Researcher: How does an antibody grip a site where small helix side chains and a partly nonpolar strand lie among arginines and acidic residues? It has to cover the greasy parts while satisfying nearby charges and backbone groups. The target is an acetolactate synthase 3 regulatory subunit domain protein from Maricaulaceae, and the binder is an Fv.

Target: MTDTIEIAFRPAEGSVLRLIGLVERRGFEVRGLDLPAMRPDADARLKLSVRSREPGRSLETLGAQIARTHGVIGVQTRPAQAIAEGAS

Starting design: VH: QVQLVESGGGSVQPGRSLRLSCEASGFTFILILMHWVRQPPGKGLEWVSSINPAGDDTAYADSVKGRFTISRDNARNSLYLQMNSLRLEDTAFYYCAKEEFTPGQPDSFIDYWGQGTLVTVSS VL: QSVLTQPPSASGTPGQRVTISCSGSSSNIVRNLGYWYQQLPGTAPKLLIYRNKRASSGVPDRFSGSRSGTSASLAISGLRSEDEADYYCAAGDRSSPFRRVFGTGTKVTVL

Predicted complex (target, then binder):
């Protein structure tokens, strides 16, 4: 059961590694990664499955930190919702 | 629920300036690409400008480059458009709009619009 | 420079099917064509179709979209008086992830 972060960004040298590194430095373990093939001068999407290493870390705060990274176009965070139905 | 409320429109003479504001709520504003789109009365939609979540990367339509400046205040959930050296052809409704991810695709799109604020430039 | 061309108008009687075309030039081809907005008189645009799917369950299933290459089409089956509105196709621009391009617009009239 993991939280999900989707990141839309314009690729540049080191972008993917920088984004993953930020997530790890903020105390989240990367449990899965989905990066569709990137193209020059086009938007890219990185989807990460993450888990907080310690209780109390905020996924929303992590999302805000990612959104401040150069080249990031948007971020969507989804907390793990293993039980909830009808959440829209 | 998503709300985008524009303000700051009005009537001005050519060459003057106006500053538009858009107050956002109902979504996590700091994560989202934002746009200004305009529509001259009785005419079609024209994209004007966009700004990334961090506020440090922008784009403008050629017709407004050098005259208009988009900015955002993420602490206030506010988007702005500074419009300088206004021309008759800038007369339009100005809409604040938010981006959203296309499910399962690398692209994104505008999914919500404010109600607009009217800017009239006339002599 | 990107242009998406639509017919300026389309019309039909209640119950008829109306289709609206949207085409881009090859110099500004955008892979994410197929977004459609409805603008009722005096209101802001509202997302109607994203790619081939209705934007929400609130969009009647008589609205449908299709796309092929640099072209897209919106169809309204079973035309109703409340469908009288302006319709715009939209796409992104390959030259910038921030740029958006709107079609020239089509006014739908219910006779």
């Amino acid at each position: 059961m993991t939280d999900t972060i989707e990141i839309a960004f314009r690729p540049a040298e080191g972008s993917v590694l920088r984004l993953i590194g930020l997530v790890e430095r903020r105390g989240f373990e990367v449990r899965g990664l989905d990066l569709p093939a990137m193209r020059p001068d086009a938007d890219a999407r990185l989807k990460l499955s993450v888990r907080s290493r310690e209780p109390g870390r905020s996924l929303e705060t992590l999302g805000a930190q990612i959104a401040r990274t150069h080249g990031v176009i948007g971020v969507q965070t989804r907390p793990a919702q293993a039980i909830a139905e009808g959440a829209s | 629920q998503v709300q985008l409320v524009e303000s700051g429109g009005g009537s001005v003479q050519p060459g003057r300036s106006l500053r538009l504001s858009c107050e956002a709520s109902g979504f996590t504003f700091i994560l989202i690409l934002m746009h200004w789109v305009r529509q001259p009365p009785g005419k079609g939609l024209e994209w004007v400008s966009s700004i990334n979540p961090a506020g440090d990367d922008t784009a403008y339509a050629d017709s407004v480059k050098g005259r208009f400046t988009i900015s955002r205040d993420n602490a206030r959930n506010s988007l702005y458009l500074q419009m300088n050296s206004l021309r008759l052809e800038d007369t339009a409704f100005y809409y604040c709009a938010k981006e959203e991810f296309t499910p399962g695709q690398p692209d994104s799109f505008i999914d919500y619009w404010g109600q607009g604020t009217l800017v009239t430039v006339s002599s | 420079q990107s242009v998406l061309t639509q017919p300026p108008s389309a019309s039909g009687t209640p119950g008829q099917r109306v289709t609206i075309s949207c085409s881009g030039s090859s110099s500004n081809i955008v892979r994410n064509l197929g977004y459609w907005y409805q603008q009722l008189p005096g209101t802001a645009p509202k997302l109607l179709i994203y790619r081939n799917k209705r934007a929400s369950s609130g969009v009647p299933d008589r609205f449908s979209g299709s796309r092929s290459g640099t072209s897209a089409s919106l169809a309204i089956s079973g035309l109703r008086s409340e469908d009288e509105a302006d319709y715009y196709c939209a796409a992104g621009d390959r030259s910038s992830p921030f740029r958006r391009v709107f079609g020239t617009g089509t006014k739908v009239t219910v006779l």

Modeller: Every structure and binding effect here is a computational prediction, with no experimental measurement behind it. Numbering is sequential along each chain. Binder residues carry VH or VL, and unlabelled residues are the target's. Each trial is compared with the reference, the best design so far.

Researcher: What happens with isoleucine in place of VH Ala54 and glutamate in place of VL Pro97?

Modeller: The pair is predicted to weaken binding. In the reference, VH Ala54 in CDR-H2 rests against Arg68, and VL Pro97 in CDR-L3 against Arg10. The variant has no reliable placement on the target, so its contacts are unknown and neither edit can be singled out.

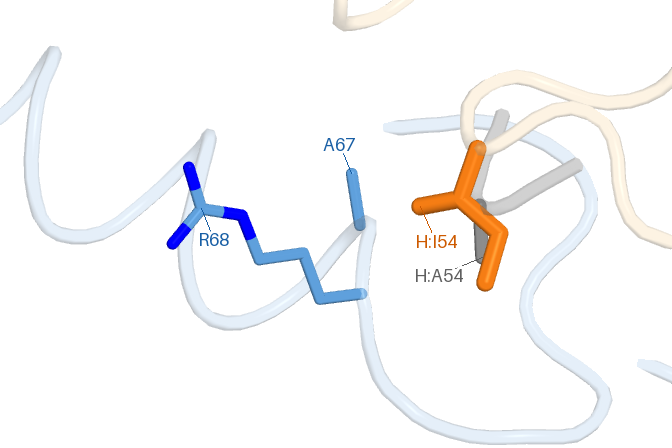
Isoleucine in place of VH Ala54 near Ala67 and Arg68, with the old side chain gray, the new one orange and target residues blue. Each close-up shows one of several predicted models, with close polar atoms joined by dashes; the description keeps to bonds found in a majority of the models.

Researcher: And asparagine in place of VH Leu31, in CDR-H1?

Modeller: Computed binding goes down. The leucine lies against helix residue Gly63 and strand residue Val75, and forms a backbone-to-backbone hydrogen bond with Val75. The variant's binding mode is uncertain, but a short polar amide probably covers this nonpolar patch poorly.

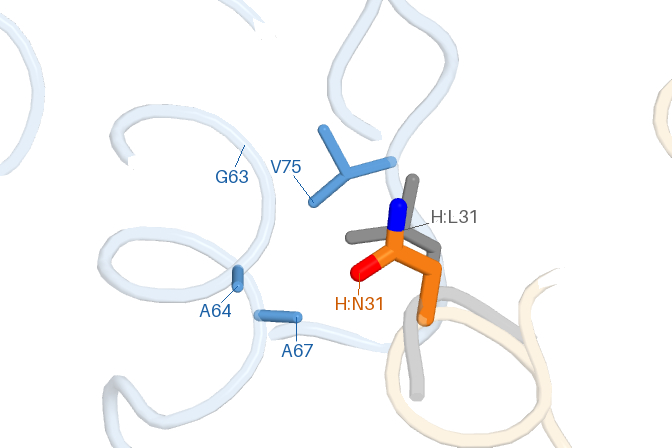
Asparagine in place of VH Leu31, with Gly63, Ala64, Ala67 and Val75.

Researcher: What about isoleucine in place of VH Leu31?

Modeller: That is also predicted to bind worse, with no dependable model of the complex. Isoleucine is as greasy as leucine but branches next to the backbone, so shape may matter in reaching Gly63 and Val75.

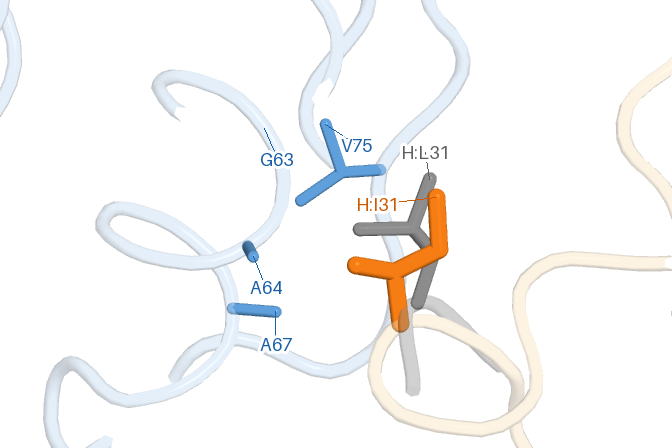
Isoleucine in place of VH Leu31, with Gly63, Ala64, Ala67 and Val75.

Researcher: How about isoleucine in place of VH Leu33, with glycine in place of VH Asp107?

Modeller: Together they are predicted to be deleterious. VH Leu33 touches Ile73 and pairs with its backbone, while VH Asp107 in CDR-H3 makes a backbone hydrogen bond to Arg45. The variant's position is too uncertain to show what becomes of either contact.

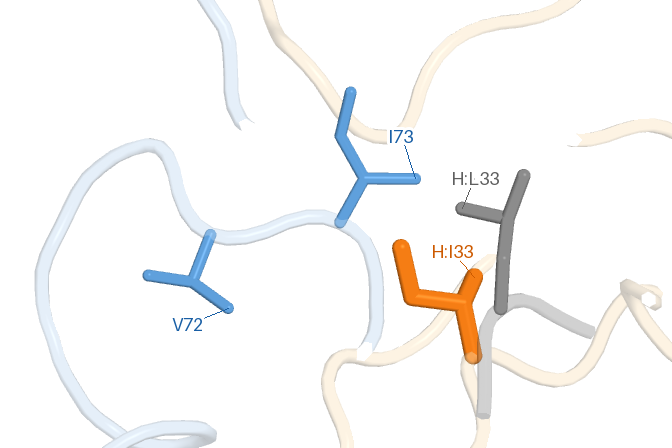
Isoleucine in place of VH Leu33, with Val72 and Ile73.

Researcher: What does tyrosine in place of VH Leu31 do?

Modeller: It is predicted to strengthen binding greatly, and becomes the reference. Tyrosine keeps leucine's contacts with Gly63 and Val75, including the backbone bond, then reaches Thr77 and hydrogen-bonds to the backbone of Glu60. The bond between the VH Leu33 and Ile73 backbones is lost. A long ring with a polar tip seems suited to spanning helix and strand, which neither asparagine nor isoleucine offers.

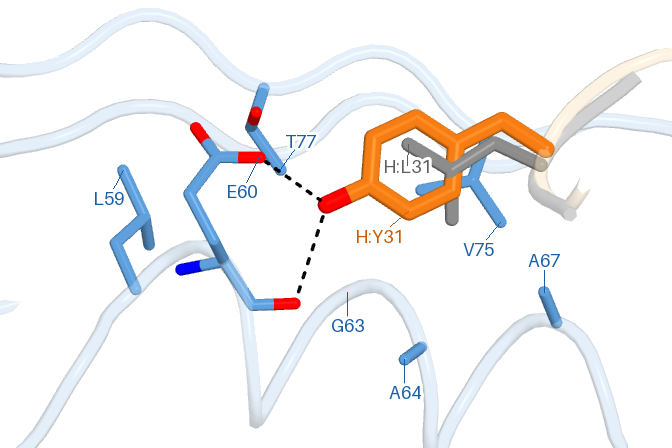
Tyrosine in place of VH Leu31, with Leu59, Glu60, Gly63, Ala64, Ala67, Val75 and Thr77.

Researcher: Suppose we have valine in place of VH Ile30 and phenylalanine in place of VH Glu100?

Modeller: Computed binding falls. Valine still meets Ala64, but the phenylalanine finds no lasting partner where glutamate grazed Gln76. Neighbours readjust: among other gains and losses, VH Phe101 trades Glu6 and Val75 for Ile73, and VH Leu33 stops leaning on Ile73. Disturbed packing along the strand may be the cost, though either edit could cause it.

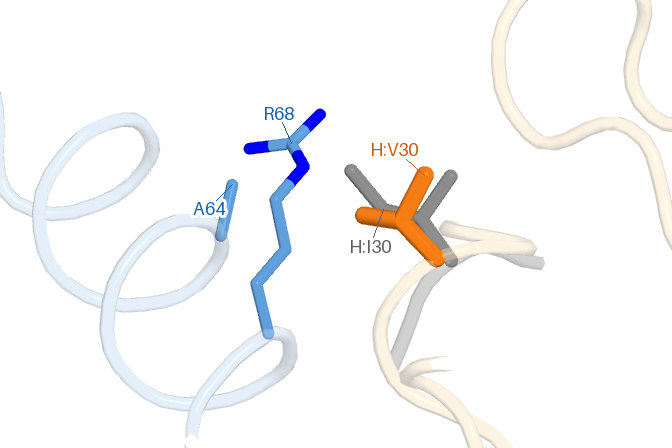
Valine in place of VH Ile30, with Ala64 and Arg68.

Researcher: And tyrosine in place of VH Ile32, with aspartate in place of VL Ser96?

Modeller: This design is predicted to bind better, so both edits carry forward. VH Tyr32 only brushes Ile73 and Val75, as isoleucine did. VL Asp96 turns a faint contact with Arg10 into a salt bridge. VH Leu33 also regains its backbone bond, VH Ile30 reaches Arg68 and VH Phe101 makes a backbone bond to Gln76, while VL Pro97 leaves Ile73. The charge pairing is a plausible contributor, but the edits are not separated.

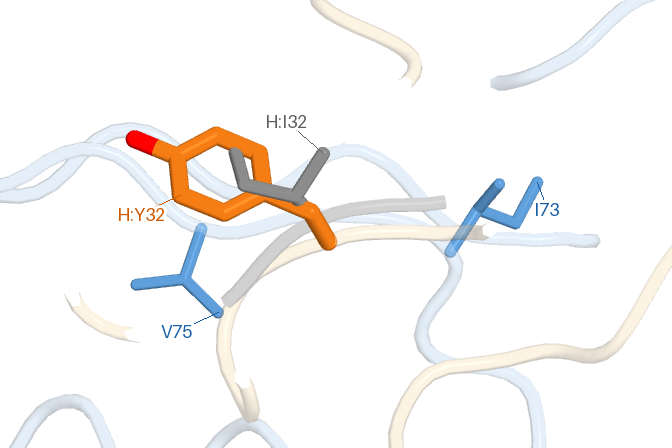
Tyrosine in place of VH Ile32, with Ile73 and Val75.

Researcher: What comes of arginine in place of VH Leu33 and alanine in place of VH Pro103?

Modeller: The pair is predicted to be neutral, so the reference stays. Arginine preserves the packing and backbone bond at Ile73 and adds a salt bridge to Asp43. However, VL Asp96 loses its bridge to Arg10, and alanine only skims Glu6 and Gln76, whereas proline sat against Gln76. Gains and losses may cancel.

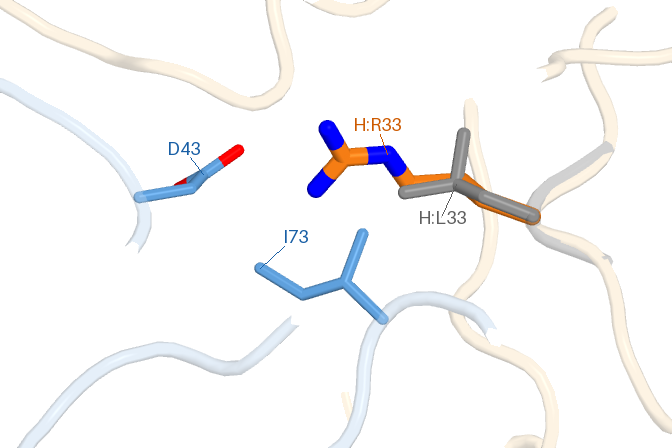
Arginine in place of VH Leu33, with Asp43 and Ile73.

Researcher: And asparagine in place of VH Glu100, with serine in place of VH Pro103?

Modeller: Computed binding is essentially unchanged, and neither edit is kept. Asparagine preserves the hydrogen bond that glutamate makes to Gln76 in the current reference, suggesting the charge is dispensable. Serine exchanges proline's packing on Gln76 for a hydrogen bond to Glu6. New bonds also appear at Thr77 and Arg45, but may merely replace bonds to water.

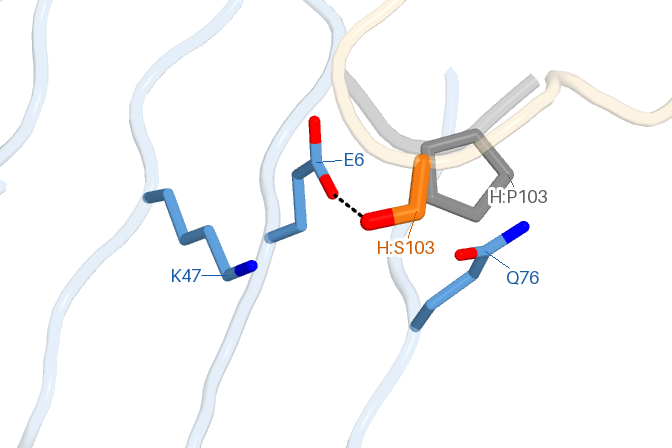
Serine in place of VH Pro103, with Glu6, Lys47 and Gln76.

Researcher: How does the design fare with tyrosine in place of VH Pro106 and aspartate in place of VL Arg94?

Modeller: It is predicted to bind much worse, and is set aside. Proline made only glancing contact with Asp43 and Arg45, while tyrosine hydrogen-bonds to the Ala37 backbone and makes a backbone bond to Arg45. VL Arg94 sat near the like-charged Arg39 but formed a salt bridge with Asp41, and aspartate engages neither. Losing that bridge, or proline's stiffening of the loop, could outweigh the new bonds.

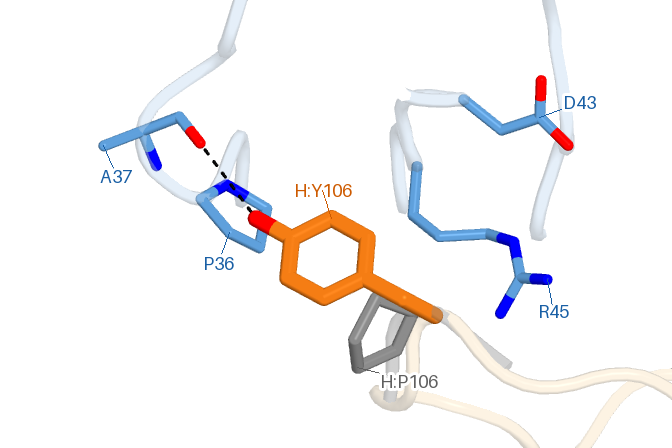
Tyrosine in place of VH Pro106, with Pro36, Ala37, Asp43 and Arg45.

Researcher: What about arginine in place of VH Ile30?

Modeller: That is predicted to be strongly deleterious. Isoleucine nestles against Ala64 and Arg68, whereas arginine holds no stable contact. The binder shifts, and VH Tyr31 loses Thr77. A long, positive side chain probably fits badly on a helix face that already carries Arg68.

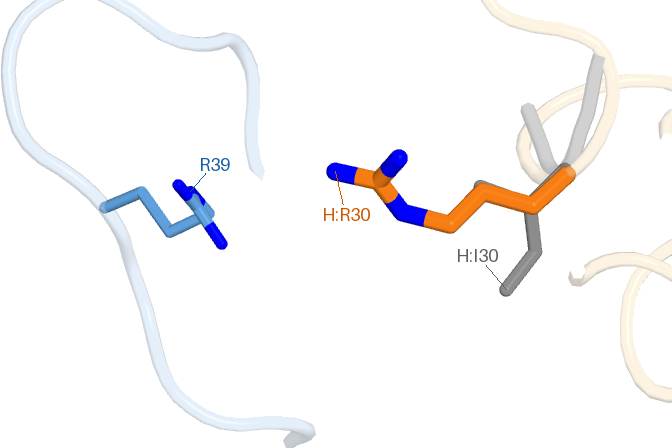
Arginine in place of VH Ile30, with the old binder laid onto the new pose and Arg39 drawn.

Researcher: And tyrosine in place of VH Phe101, in CDR-H3?

Modeller: Computed binding drops sharply. Phenylalanine lies across the strands, touching Glu6, Ala8, Arg45, Gly74, Val75 and Gln76. Tyrosine keeps the backbone bond to Gln76 and gains packing and a hydrogen bond at Ile73, but loses the packing on Glu6, Val75 and Gln76. Accommodating the hydroxyl seems to pull the ring out of its seat.

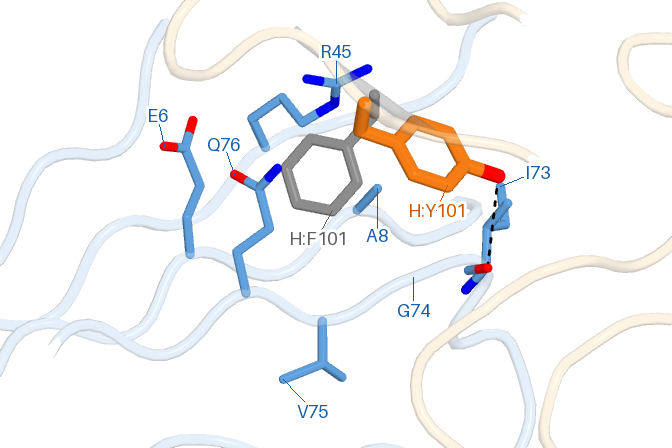
Tyrosine in place of VH Phe101, with Glu6, Ala8, Arg45, Ile73, Gly74, Val75 and Gln76.

Researcher: What about leucine in place of VH Phe101?

Modeller: Leucine is predicted to be neutral, and phenylalanine stays. It covers the same surface except Gln76, where the backbone bond also goes. Elsewhere, the VH Leu33 backbone bond and VL Asp96 salt bridge disappear, while VH Tyr31 bonds to Thr77 and VL Pro97 meets Ile73. Set beside tyrosine, this suggests that a nonpolar fit matters more than aromaticity.

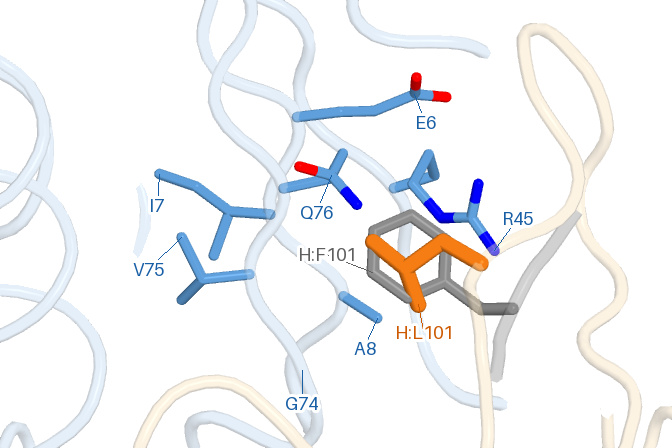
Leucine in place of VH Phe101, with Glu6, Ile7, Ala8, Arg45, Gly74, Val75 and Gln76.

Researcher: And asparagine in place of VL Arg31, in CDR-L1?

Modeller: Computed binding holds about level, leaving the reference as it is. The arginine hydrogen-bonds to the Asp41 backbone, while asparagine has no persistent contact. That bond apparently contributes little.

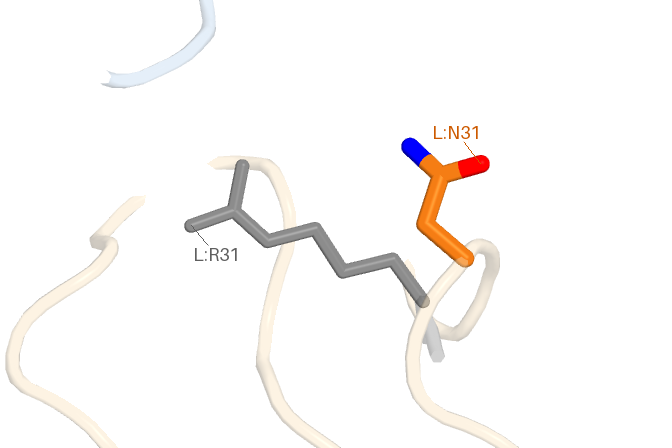
Asparagine in place of VL Arg31, with the old binder laid onto the new pose and no target residue near enough to draw.

Researcher: What happens with asparagine in place of VH Tyr31 and glutamine in place of VL Phe98?

Modeller: They are predicted to weaken binding severely, and are not kept. The edits remove the ring spanning Glu60 to Thr77 and the ring resting on Arg10, and no trustworthy complex emerges. Asparagine alone was already unfavorable at VH position 31, so it probably contributes, but the glutamine's share is unknown.

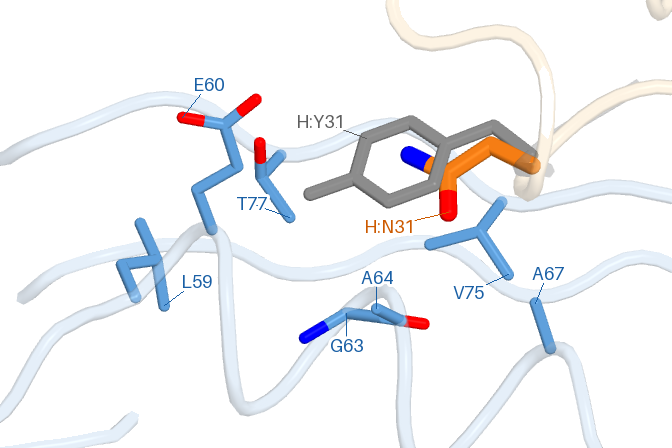
Asparagine in place of VH Tyr31, with the variant laid onto the earlier design's pose beside Leu59, Glu60, Gly63, Ala64, Ala67, Val75 and Thr77.

Researcher: And aspartate in place of VH Glu99, with glycine in place of VH Asp107?

Modeller: The pair is predicted to be beneficial and becomes the reference. VH Asp99 gives up glutamate's slight contact with Ile73. VH Gly107 keeps the backbone bond to Arg45 and adds one to Asp43. VH Pro106 now meets Ala42, VH Tyr31 settles against Glu60, and VH Asn52 bonds to the Val72 backbone. Glycine may let the loop approach by removing a negative charge near Asp43. Yet it also appeared in the unfavorable pairing with VH Ile33, so its effect alone remains unknown.

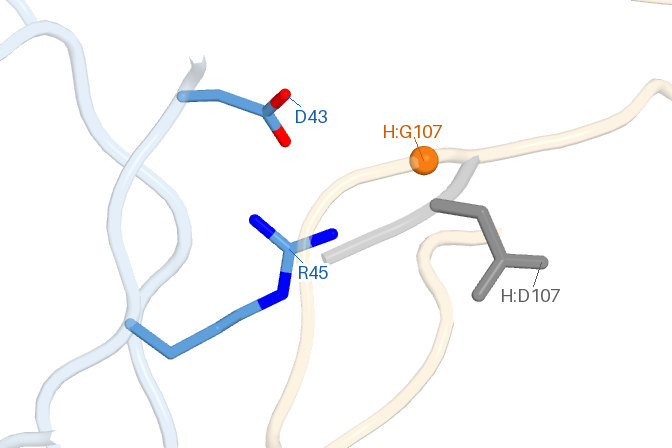
Glycine in place of VH Asp107, with Asp43 and Arg45.

Researcher: Which design is best overall?

Modeller: That latest reference, which carries VH Tyr31, VH Tyr32, VH Asp99, VH Gly107 and VL Asp96. It is predicted to bind far better than the start, with a confidently modelled interface.

Final design: VH: QVQLVESGGGSVQPGRSLRLSCEASGFTFIYYLMHWVRQPPGKGLEWVSSINPAGDDTAYADSVKGRFTISRDNARNSLYLQMNSLRLEDTAFYYCAKDEFTPGQPGSFIDYWGQGTLVTVSS VL: QSVLTQPPSASGTPGQRVTISCSGSSSNIVRNLGYWYQQLPGTAPKLLIYRNKRASSGVPDRFSGSRSGTSASLAISGLRSEDEADYYCAAGDRSDPFRRVFGTGTKVTVL

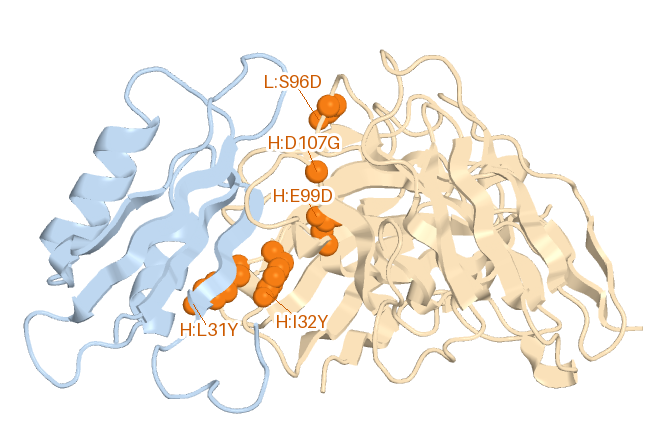
The whole final complex, with the target pale blue, the binder pale orange and side chains that differ from the start as orange spheres.

Researcher: So what does this target want from a binder?

Modeller: The predictions favor tyrosine at VH position 31, bridging helix and strand, with nonpolar VH Ile30 against the helix. CDR-H1 pairs with the backbone of Ile73 and Val75. VH position 101 prefers a wholly nonpolar side chain, phenylalanine or leucine, over Ala8, Gly74 and Val75.

Around that core, they favor CDR-H3 backbone bonds to Asp43 and Arg45, and VL Asp96, VL Pro97 and VL Phe98 around Arg10, although that evidence comes from paired edits. They disfavor asparagine or isoleucine at VH position 31, arginine at VH position 30, tyrosine at VH position 101, and VH Tyr106 combined with VL Asp94. An extra hydrogen bond or salt bridge is no guarantee of better predicted binding, especially when it displaces existing packing.